Reading the interface of a minibinder against a Hymenobacter DUF3887 protein

The target, a DUF3887 domain-containing protein from Hymenobacter: MKKLLLFALLSLLTLPAYCQMDHTTLVELFFTEYTALGPDKALEHLYATSAAPQRNRAAFEQQRAALRQLTPEAVGRYYGRQLLRTDGLSWNLAASSYLVRFEQQPVRFTFTFYKANDRWGLYSFKVDTDLAEELTERLRLNYPLVEIRQP

The starting design, a 71-residue minibinder: NNSSSSSSSLLNKIKLAIVRAIVKVMQEYIEEEEKKAREKGFSEEEVERLKEELKEKLDEFLEPVKKILFP

Modelled complex:
Amino acid sequence: MKKLLLFALLSLLTLPAYCQMDHTTLVELFFTEYTALGPDKALEHLYATSAAPQRNRAAFEQQRAALRQLTPEAVGRYYGRQLLRTDGLSWNLAASSYLVRFEQQPVRFTFTFYKANDRWGLYSFKVDTDLAEELTERLRLNYPLVEIRQP
Amino acid sequence: NNSSSSSSSLLNKIKLAIVRAIVKVMQEYIEEEEKKAREKGFSEEEVERLKEELKEKLDEFLEPVKKILFP
Repeated sequence: MKKLLLFALLSLLTLPAYCQMDHTTLVELFFTEYTALGPDKALEHLYATSAAPQRNRAAFEQQRAALRQLTPEAVGRYYGRQLLRTDGLSWNLAASSYLVRFEQQPVRFTFTFYKANDRWGLYSFKVDTDLAEELTERLRLNYPLVEIRQP
Repeated sequence: NNSSSSSSSLLNKIKLAIVRAIVKVMQEYIEEEEKKAREKGFSEEEVERLKEELKEKLDEFLEPVKKILFP
């Protein structure tokens, strides 16, 4: 009993420098806030983790506008998300992409994160709402019956 | 196994669970207040304004909590 309390206390003393949110936790917090606070607040808080928020202001506002268009009237109810792909490109750069399930259409959210020293921050965020052309082209190119020859 | 990565991951999951518990309690409170407002005859516009006010209070409460948990 005292060993658990001592471990917890020692963890608190050492963890301000070590207990930074990893990129997975940043995404989980984003989706928690997305459902609780709405897309504007969730994205604002995620963007605040960026090391250079002024540099990417125009791109941020473009994606914020895209998120605002995902209203219940436009896409229906939010039903959840699922991870499509994650890629730890290095110890300091990571990317993940999510299928976000709305009643009336799929949407893809893609996050990249950068850790310059010891703190992960958002590097880029992108919303993709027009997936139909991409999916159709993938089937055309990868359909076994039409892919007869390989070089 | 005593590396910082394993301990940091578990601690982050615990901290995230705390935030999620707060969010869940506050979302249930907001839903209750919506229901009460509709029972009193508030318009949908008034209900939406109430929801946004309550979400703003949730955001204001969460910010210092997040600063404590993830400094």

The site is mostly helical. The binder's first helix lays Leu16, Arg20 and Val23 along target Glu28, Leu29, Thr32 and Ala36. Its second helix faces target Glu33, Leu37, Lys41 and His45, and its closing loop reaches target Met21, Thr25 and Arg119. All structures and binding outcomes here are computed, and none has been measured.

Trial 1. N12G/L16I/F70G is predicted to be very harmful. No reliable pose emerges. Binder Asn12 had hydrogen-bonded to the backbone of target Gln20, Leu16 had rested on Glu28 and Leu29, and Phe70 on Met21 and Thr25. The glycines remove side chains and isoleucine changes the packing shape, so any of them could be responsible.

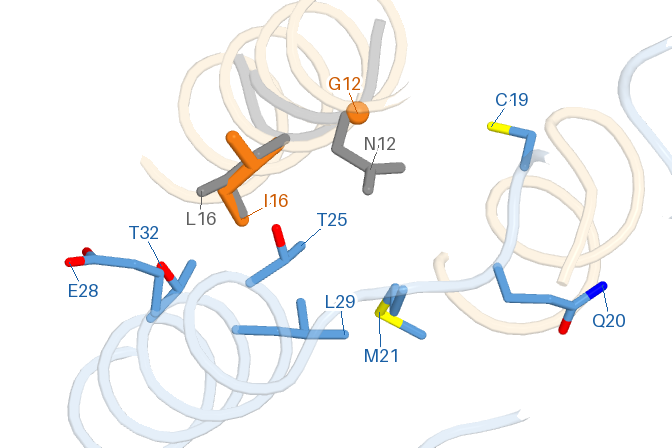
L16I and N12G, overlaid on the earlier pose near target Gln20, Glu28 and Leu29, with old side chains gray, new ones orange and target residues blue. Each close-up shows one of several predicted models, with close polar atoms joined by dashes; the discussion ignores those that don't recur across predictions.

Trial 2. With Q27M/K66I, predicted affinity decreases sharply. Binder Met27 still touches target Ala36 but loses glutamine's hydrogen bond to the Thr35 backbone. Ile66 stays against target Leu29 but gives up lysine's salt bridge to Glu33 and hydrogen bond to His45. The pose shifts, and binder Glu63 also loses its bond to His45. Nonpolar contact seems a poor substitute for these polar links.

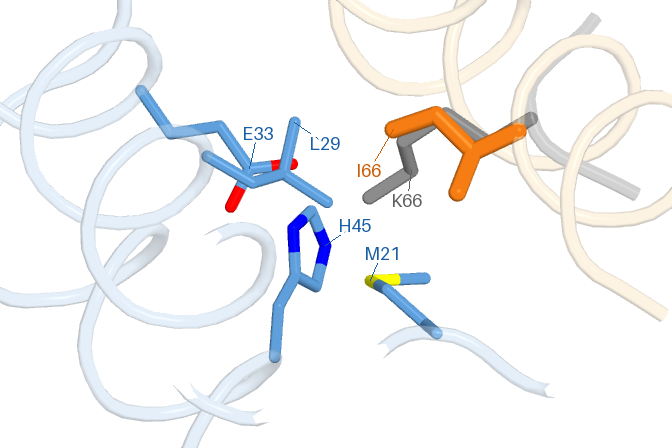
K66I beside target Leu29, Glu33 and His45.

Trial 3. K55R/K66M/F70E is predicted to diminish binding greatly. The model cannot place the binder with confidence. Arginine keeps the charge of binder Lys55, which lay against target Leu37, but methionine cannot form a salt bridge with Glu33, and glutamate replaces the ring next to Met21 with a charge. Their effects cannot be separated.

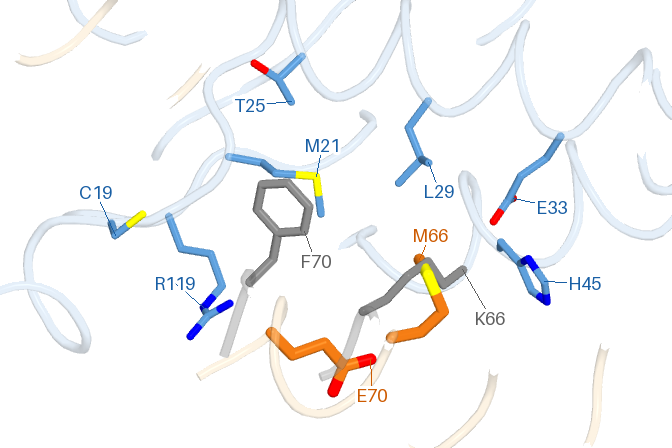
K66M and F70E, overlaid on the earlier pose near target Met21, Thr25, Glu33 and His45.

Trial 4. S4G is predicted to be harmless, with no clear gain either. Neither serine nor glycine at this position near the binder's N-terminus makes lasting contact with the target. The starting sequence remains the best design so far.

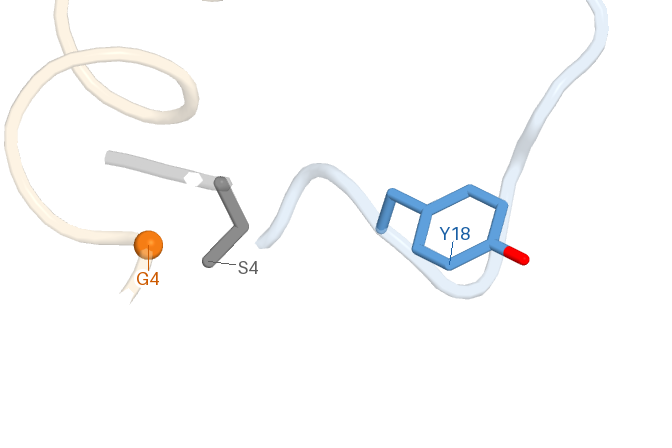
S4G, shown with target Tyr18.

Trial 5. For R20N/K55I/F70I, the prediction is a steep decrease in affinity. No dependable pose remains. Binder Arg20, though near the like charge of target Arg81, had formed a salt bridge with Glu28 and a hydrogen bond with Thr32. Short, neutral asparagine is unlikely to replace these, but the isoleucines also alter side chains that touched target Leu37 and Met21.

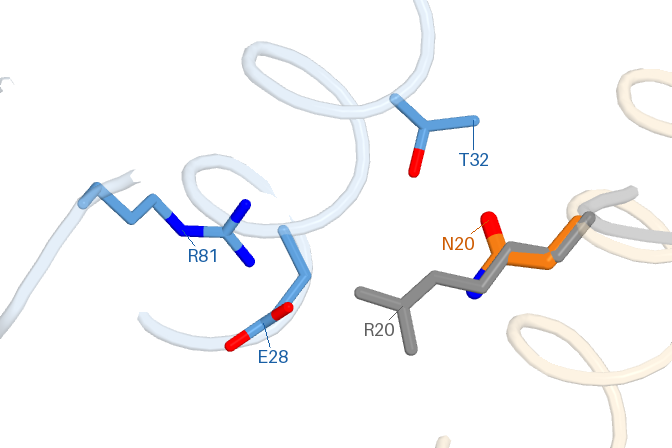
R20N, overlaid on the earlier pose near target Glu28, Thr32 and Arg81.

Trial 6. N12M/E56T leaves predicted affinity essentially unchanged, and is not kept. Binder Met12 exchanges the hydrogen bond to target Gln20 for packing against Cys19, Met21 and Thr25, while Thr56 loses the salt bridge to Lys41. Either the old links matter little or the new packing offsets their loss.

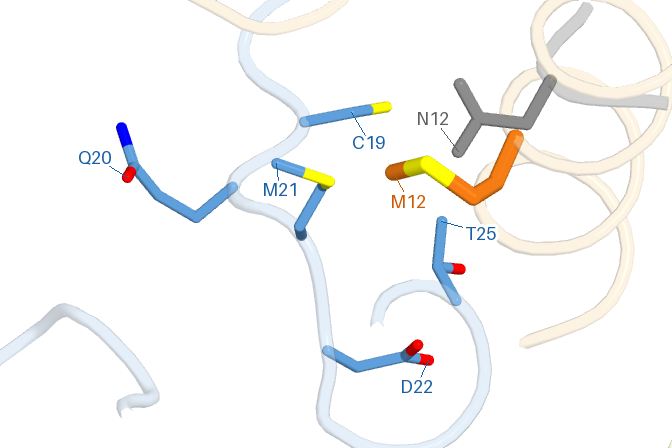
N12M near target Cys19, Gln20, Met21 and Thr25.

Trial 7. K66N is predicted to be severely harmful. This mutation alone leaves the binder without a trustworthy pose. Lysine's long chain had lain against target Leu29 while its amine reached Glu33 and His45. Asparagine is polar but has neither the length nor the charge, which suggests that polarity alone is not enough here.

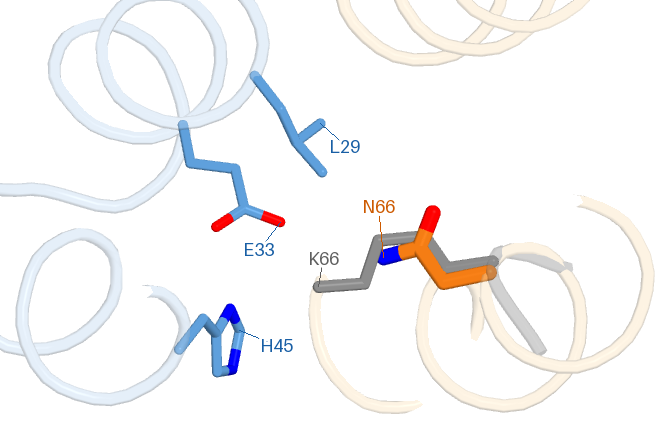
K66N, overlaid on the earlier pose near target Leu29, Glu33 and His45.

Trial 8. S7A/S8A/F61I is predicted to boost binding and becomes the best design so far. None of these positions holds a steady target contact before or after, but binder Leu11 and Lys15 now touch target Leu13, and Lys15 hydrogen-bonds to its backbone. Alanine favors helices more than serine does, so the first helix may be steadier, although Ile61 could equally matter by changing the binder's own packing.

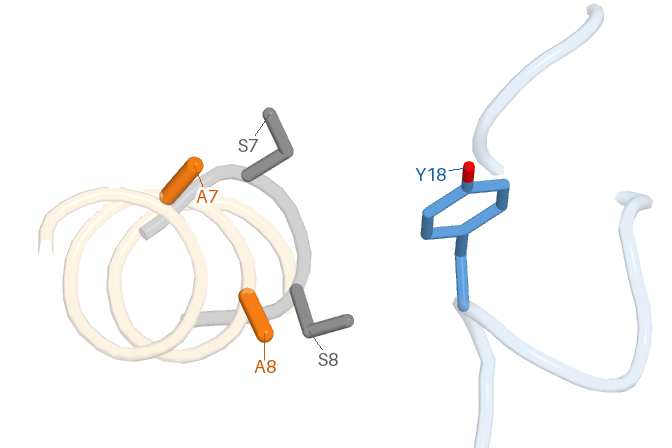
S7A and S8A, shown with target Tyr18.

Trial 9. Predicted affinity decreases drastically with L62F/F70Y. The binder's placement becomes uncertain. Its Leu62 had only grazed target Leu37, and phenylalanine may be too bulky there. Tyrosine adds a hydroxyl to the ring that lay on target Met21 and Thr25, which could be costly if buried without a partner. Neither explanation is tested separately.

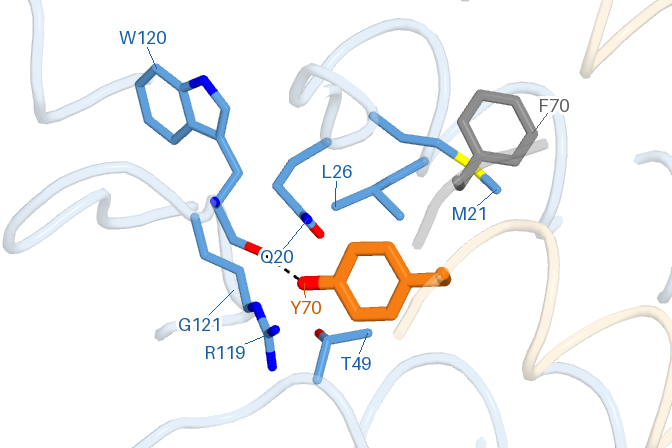
F70Y among target Gln20, Met21, Leu26, Thr49 and Arg119.

Trial 10. V25I/E63Q is predicted to be helpful, and both mutations are carried forward. Binder Glu63 had by now only brushed target His45, whereas Gln63 packs against it and hydrogen-bonds to both His45 and Glu33. An amide can donate a bond to Glu33 where a carboxylate would repel it, a plausible source of the gain. Ile25 makes no steady target contact but may contribute indirectly. Elsewhere, binder Val19 gains target Leu29, while Leu11 leaves Leu13, Arg20 packs less on Thr32, and Gln27 loses its bond to Thr35.

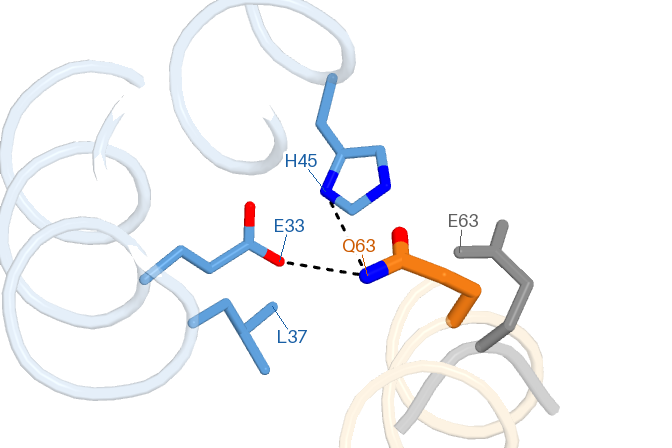
E63Q beside target Glu33, Leu37 and His45.

Trial 11. I14V/F70R is predicted to be highly harmful. The model finds no convincing pose. Valine shortens binder Ile14, which touched target Leu13. Arginine puts a charge where Phe70 now covered Met21, Thr25 and Leu29, a largely nonpolar patch. That mismatch looks the likelier cause, though it is not isolated.

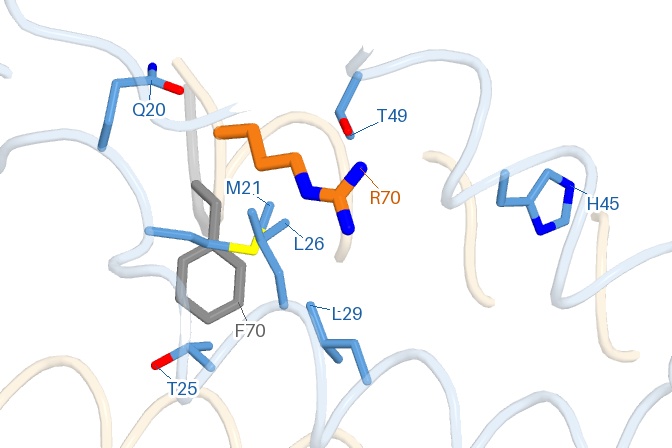
F70R, overlaid on the earlier pose near target Met21, Thr25 and Leu29.

Trial 12. K66R/L69I is predicted to diminish binding by a wide margin. Binder Arg66 keeps the salt bridge to target Glu33 and adds packing and a hydrogen bond with His45. Ile69 meets Met21, where leucine had only skimmed Leu13, and the first helix gains contacts with Cys19 and Met21. However, binder Gln63 loses its hold on both Glu33 and His45. The larger arginine may displace it, so keeping the charge is no guarantee, although Ile69 may share the blame.

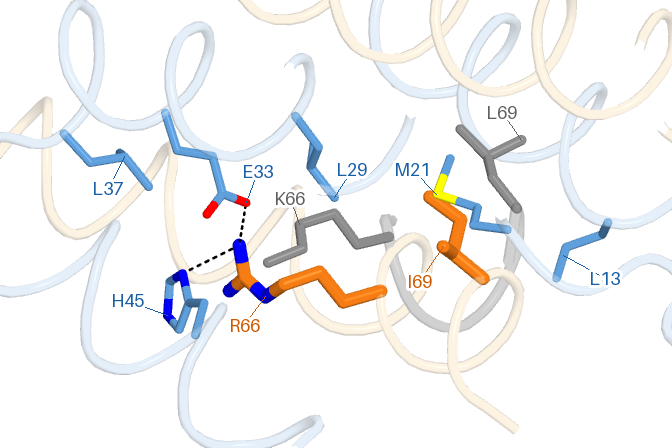
K66R and L69I near target Met21, Glu33 and His45.

Trial 13. With F70L, predicted affinity decreases. Binder Leu70 retains target Met21 but no longer reaches Thr25 or Leu29. Binder Lys66 picks up contact with Leu29, and Val23 loses Ala36. Leucine is still hydrophobic, so the loss probably reflects its smaller size or its lack of a broad, flat ring.

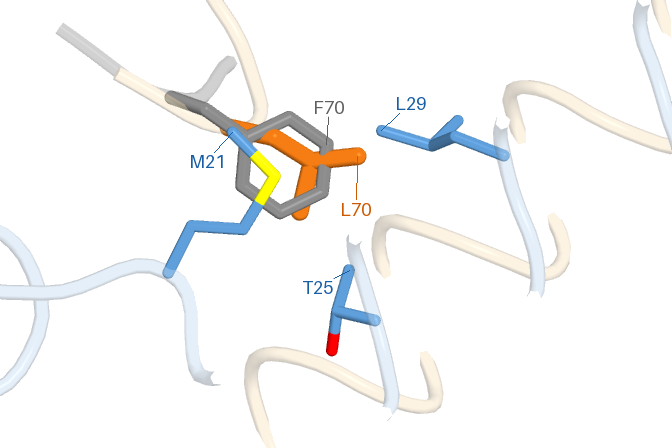
F70L beside target Met21, Thr25 and Leu29.

Trial 14. The model predicts L11I/L58K to be harmful. Binder residue 11 moves from target Tyr18 to Pro16. Lys58 keeps leucine's contact with Leu37 and adds packing and a backbone hydrogen bond at Ala36, while binder Val23 loses Thr32. The contacts do not clearly explain the result, though holding a charge against nonpolar side chains may cost more than the new bond returns.

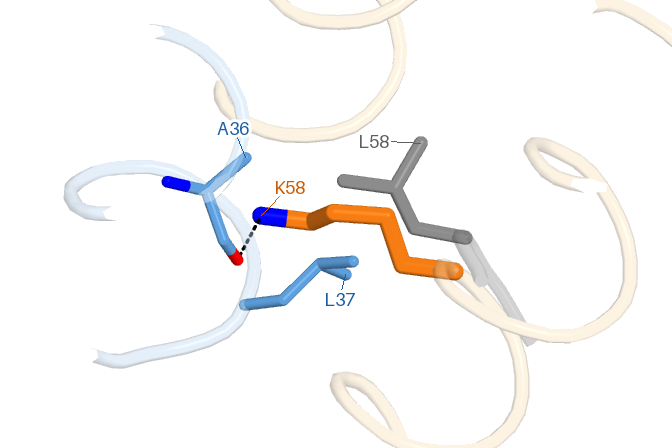
L58K beside target Ala36 and Leu37.

Trial 15. L62K brings a large decrease in predicted affinity. No credible pose is found, even though binder Leu62 had only light contact with target Glu33 and Leu37. Lysine might seem a natural partner for Glu33, but leucine may be needed to fill nonpolar space or support the binder's fold. A need for a snug fit would also agree with the phenylalanine variant in trial 9.

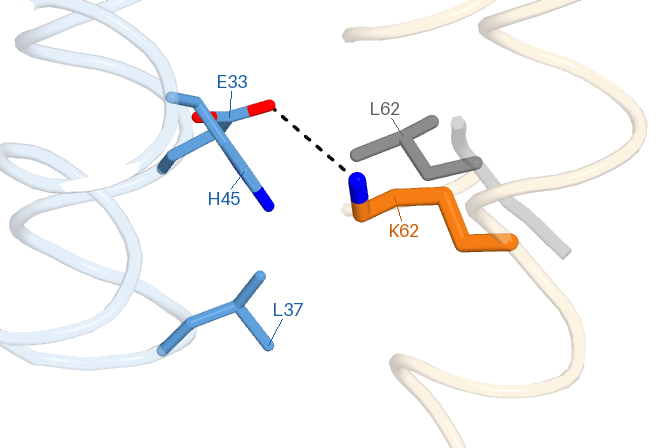
L62K near target Glu33, Leu37 and His45.

Trial 16. F70W is predicted to boost binding and joins the best design so far. Binder Trp70 touches the same target residues as phenylalanine did: Met21, Thr25 and Leu29. Its larger ring system probably covers them more fully, consistent with the loss seen for leucine. Aromatic character may not suffice, however, since the variant containing Tyr70 fared poorly.

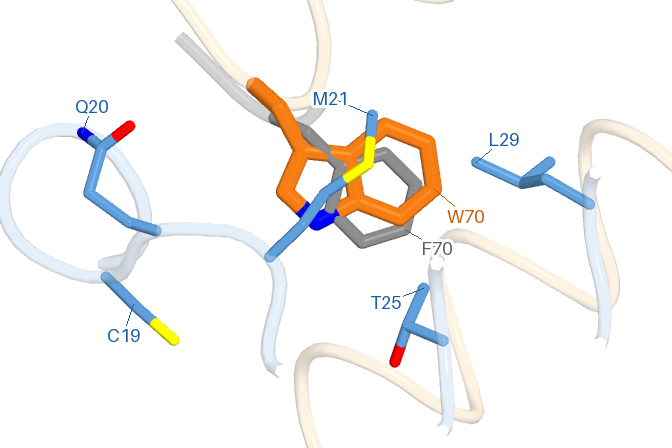
F70W beside target Met21, Thr25 and Leu29.

Trial 17. Predicted affinity decreases with D59Q. Binder Gln59 still lies against target Leu37 and Lys41 and hydrogen-bonds to His45, which it now also packs against, but aspartate's salt bridge to Lys41 is gone. Binder Gln63 also loses its bond to Glu33, and Val19 and Trp70 lose Leu29 as Lys66 gains it. Neutralizing an acid seems to suit position 63, beside a target glutamate, but not position 59, beside a target lysine.

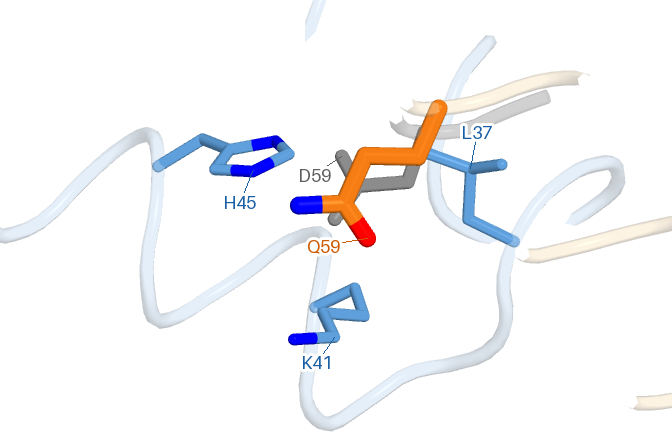
D59Q beside target Leu37, Lys41 and His45.

The best design overall comes from trial 16 and carries S7A/S8A/V25I/F61I/E63Q/F70W. It has a confidently modelled interface and is predicted to bind far better than the start.

Its sequence: NNSSSSAASLLNKIKLAIVRAIVKIMQEYIEEEEKKAREKGFSEEEVERLKEELKEKLDEILQPVKKILWP

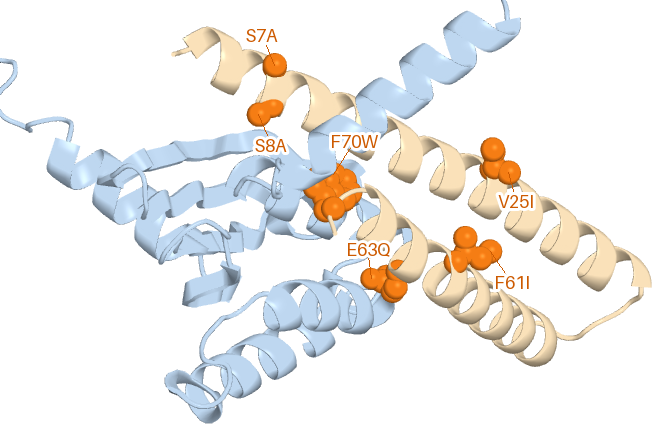
The final complex, with the target pale blue, the binder pale orange and side chains that differ from the start as orange spheres.

The predictions favor a binder with a large, mostly nonpolar ring at position 70, covering target Met21, Thr25 and Leu29, with tryptophan the best tried. On the second helix they favor matched polar partners: Lys66 for target Glu33, Asp59 for Lys41 and His45, and neutral Gln63 linking Glu33 and His45. Leucine is favored at binder positions 58 and 62, near target Leu37. On the first helix, Leu16, Val19 and Val23 supply nonpolar packing and Arg20 pairs with target Glu28, though none of these was varied alone.

The clearest things to avoid, by these predictions, are asparagine at binder position 66, lysine at 62, a smaller side chain such as leucine at 70, and loss of the charge at 59. Extra contacts deserve caution when they disturb a neighbor's existing bonds.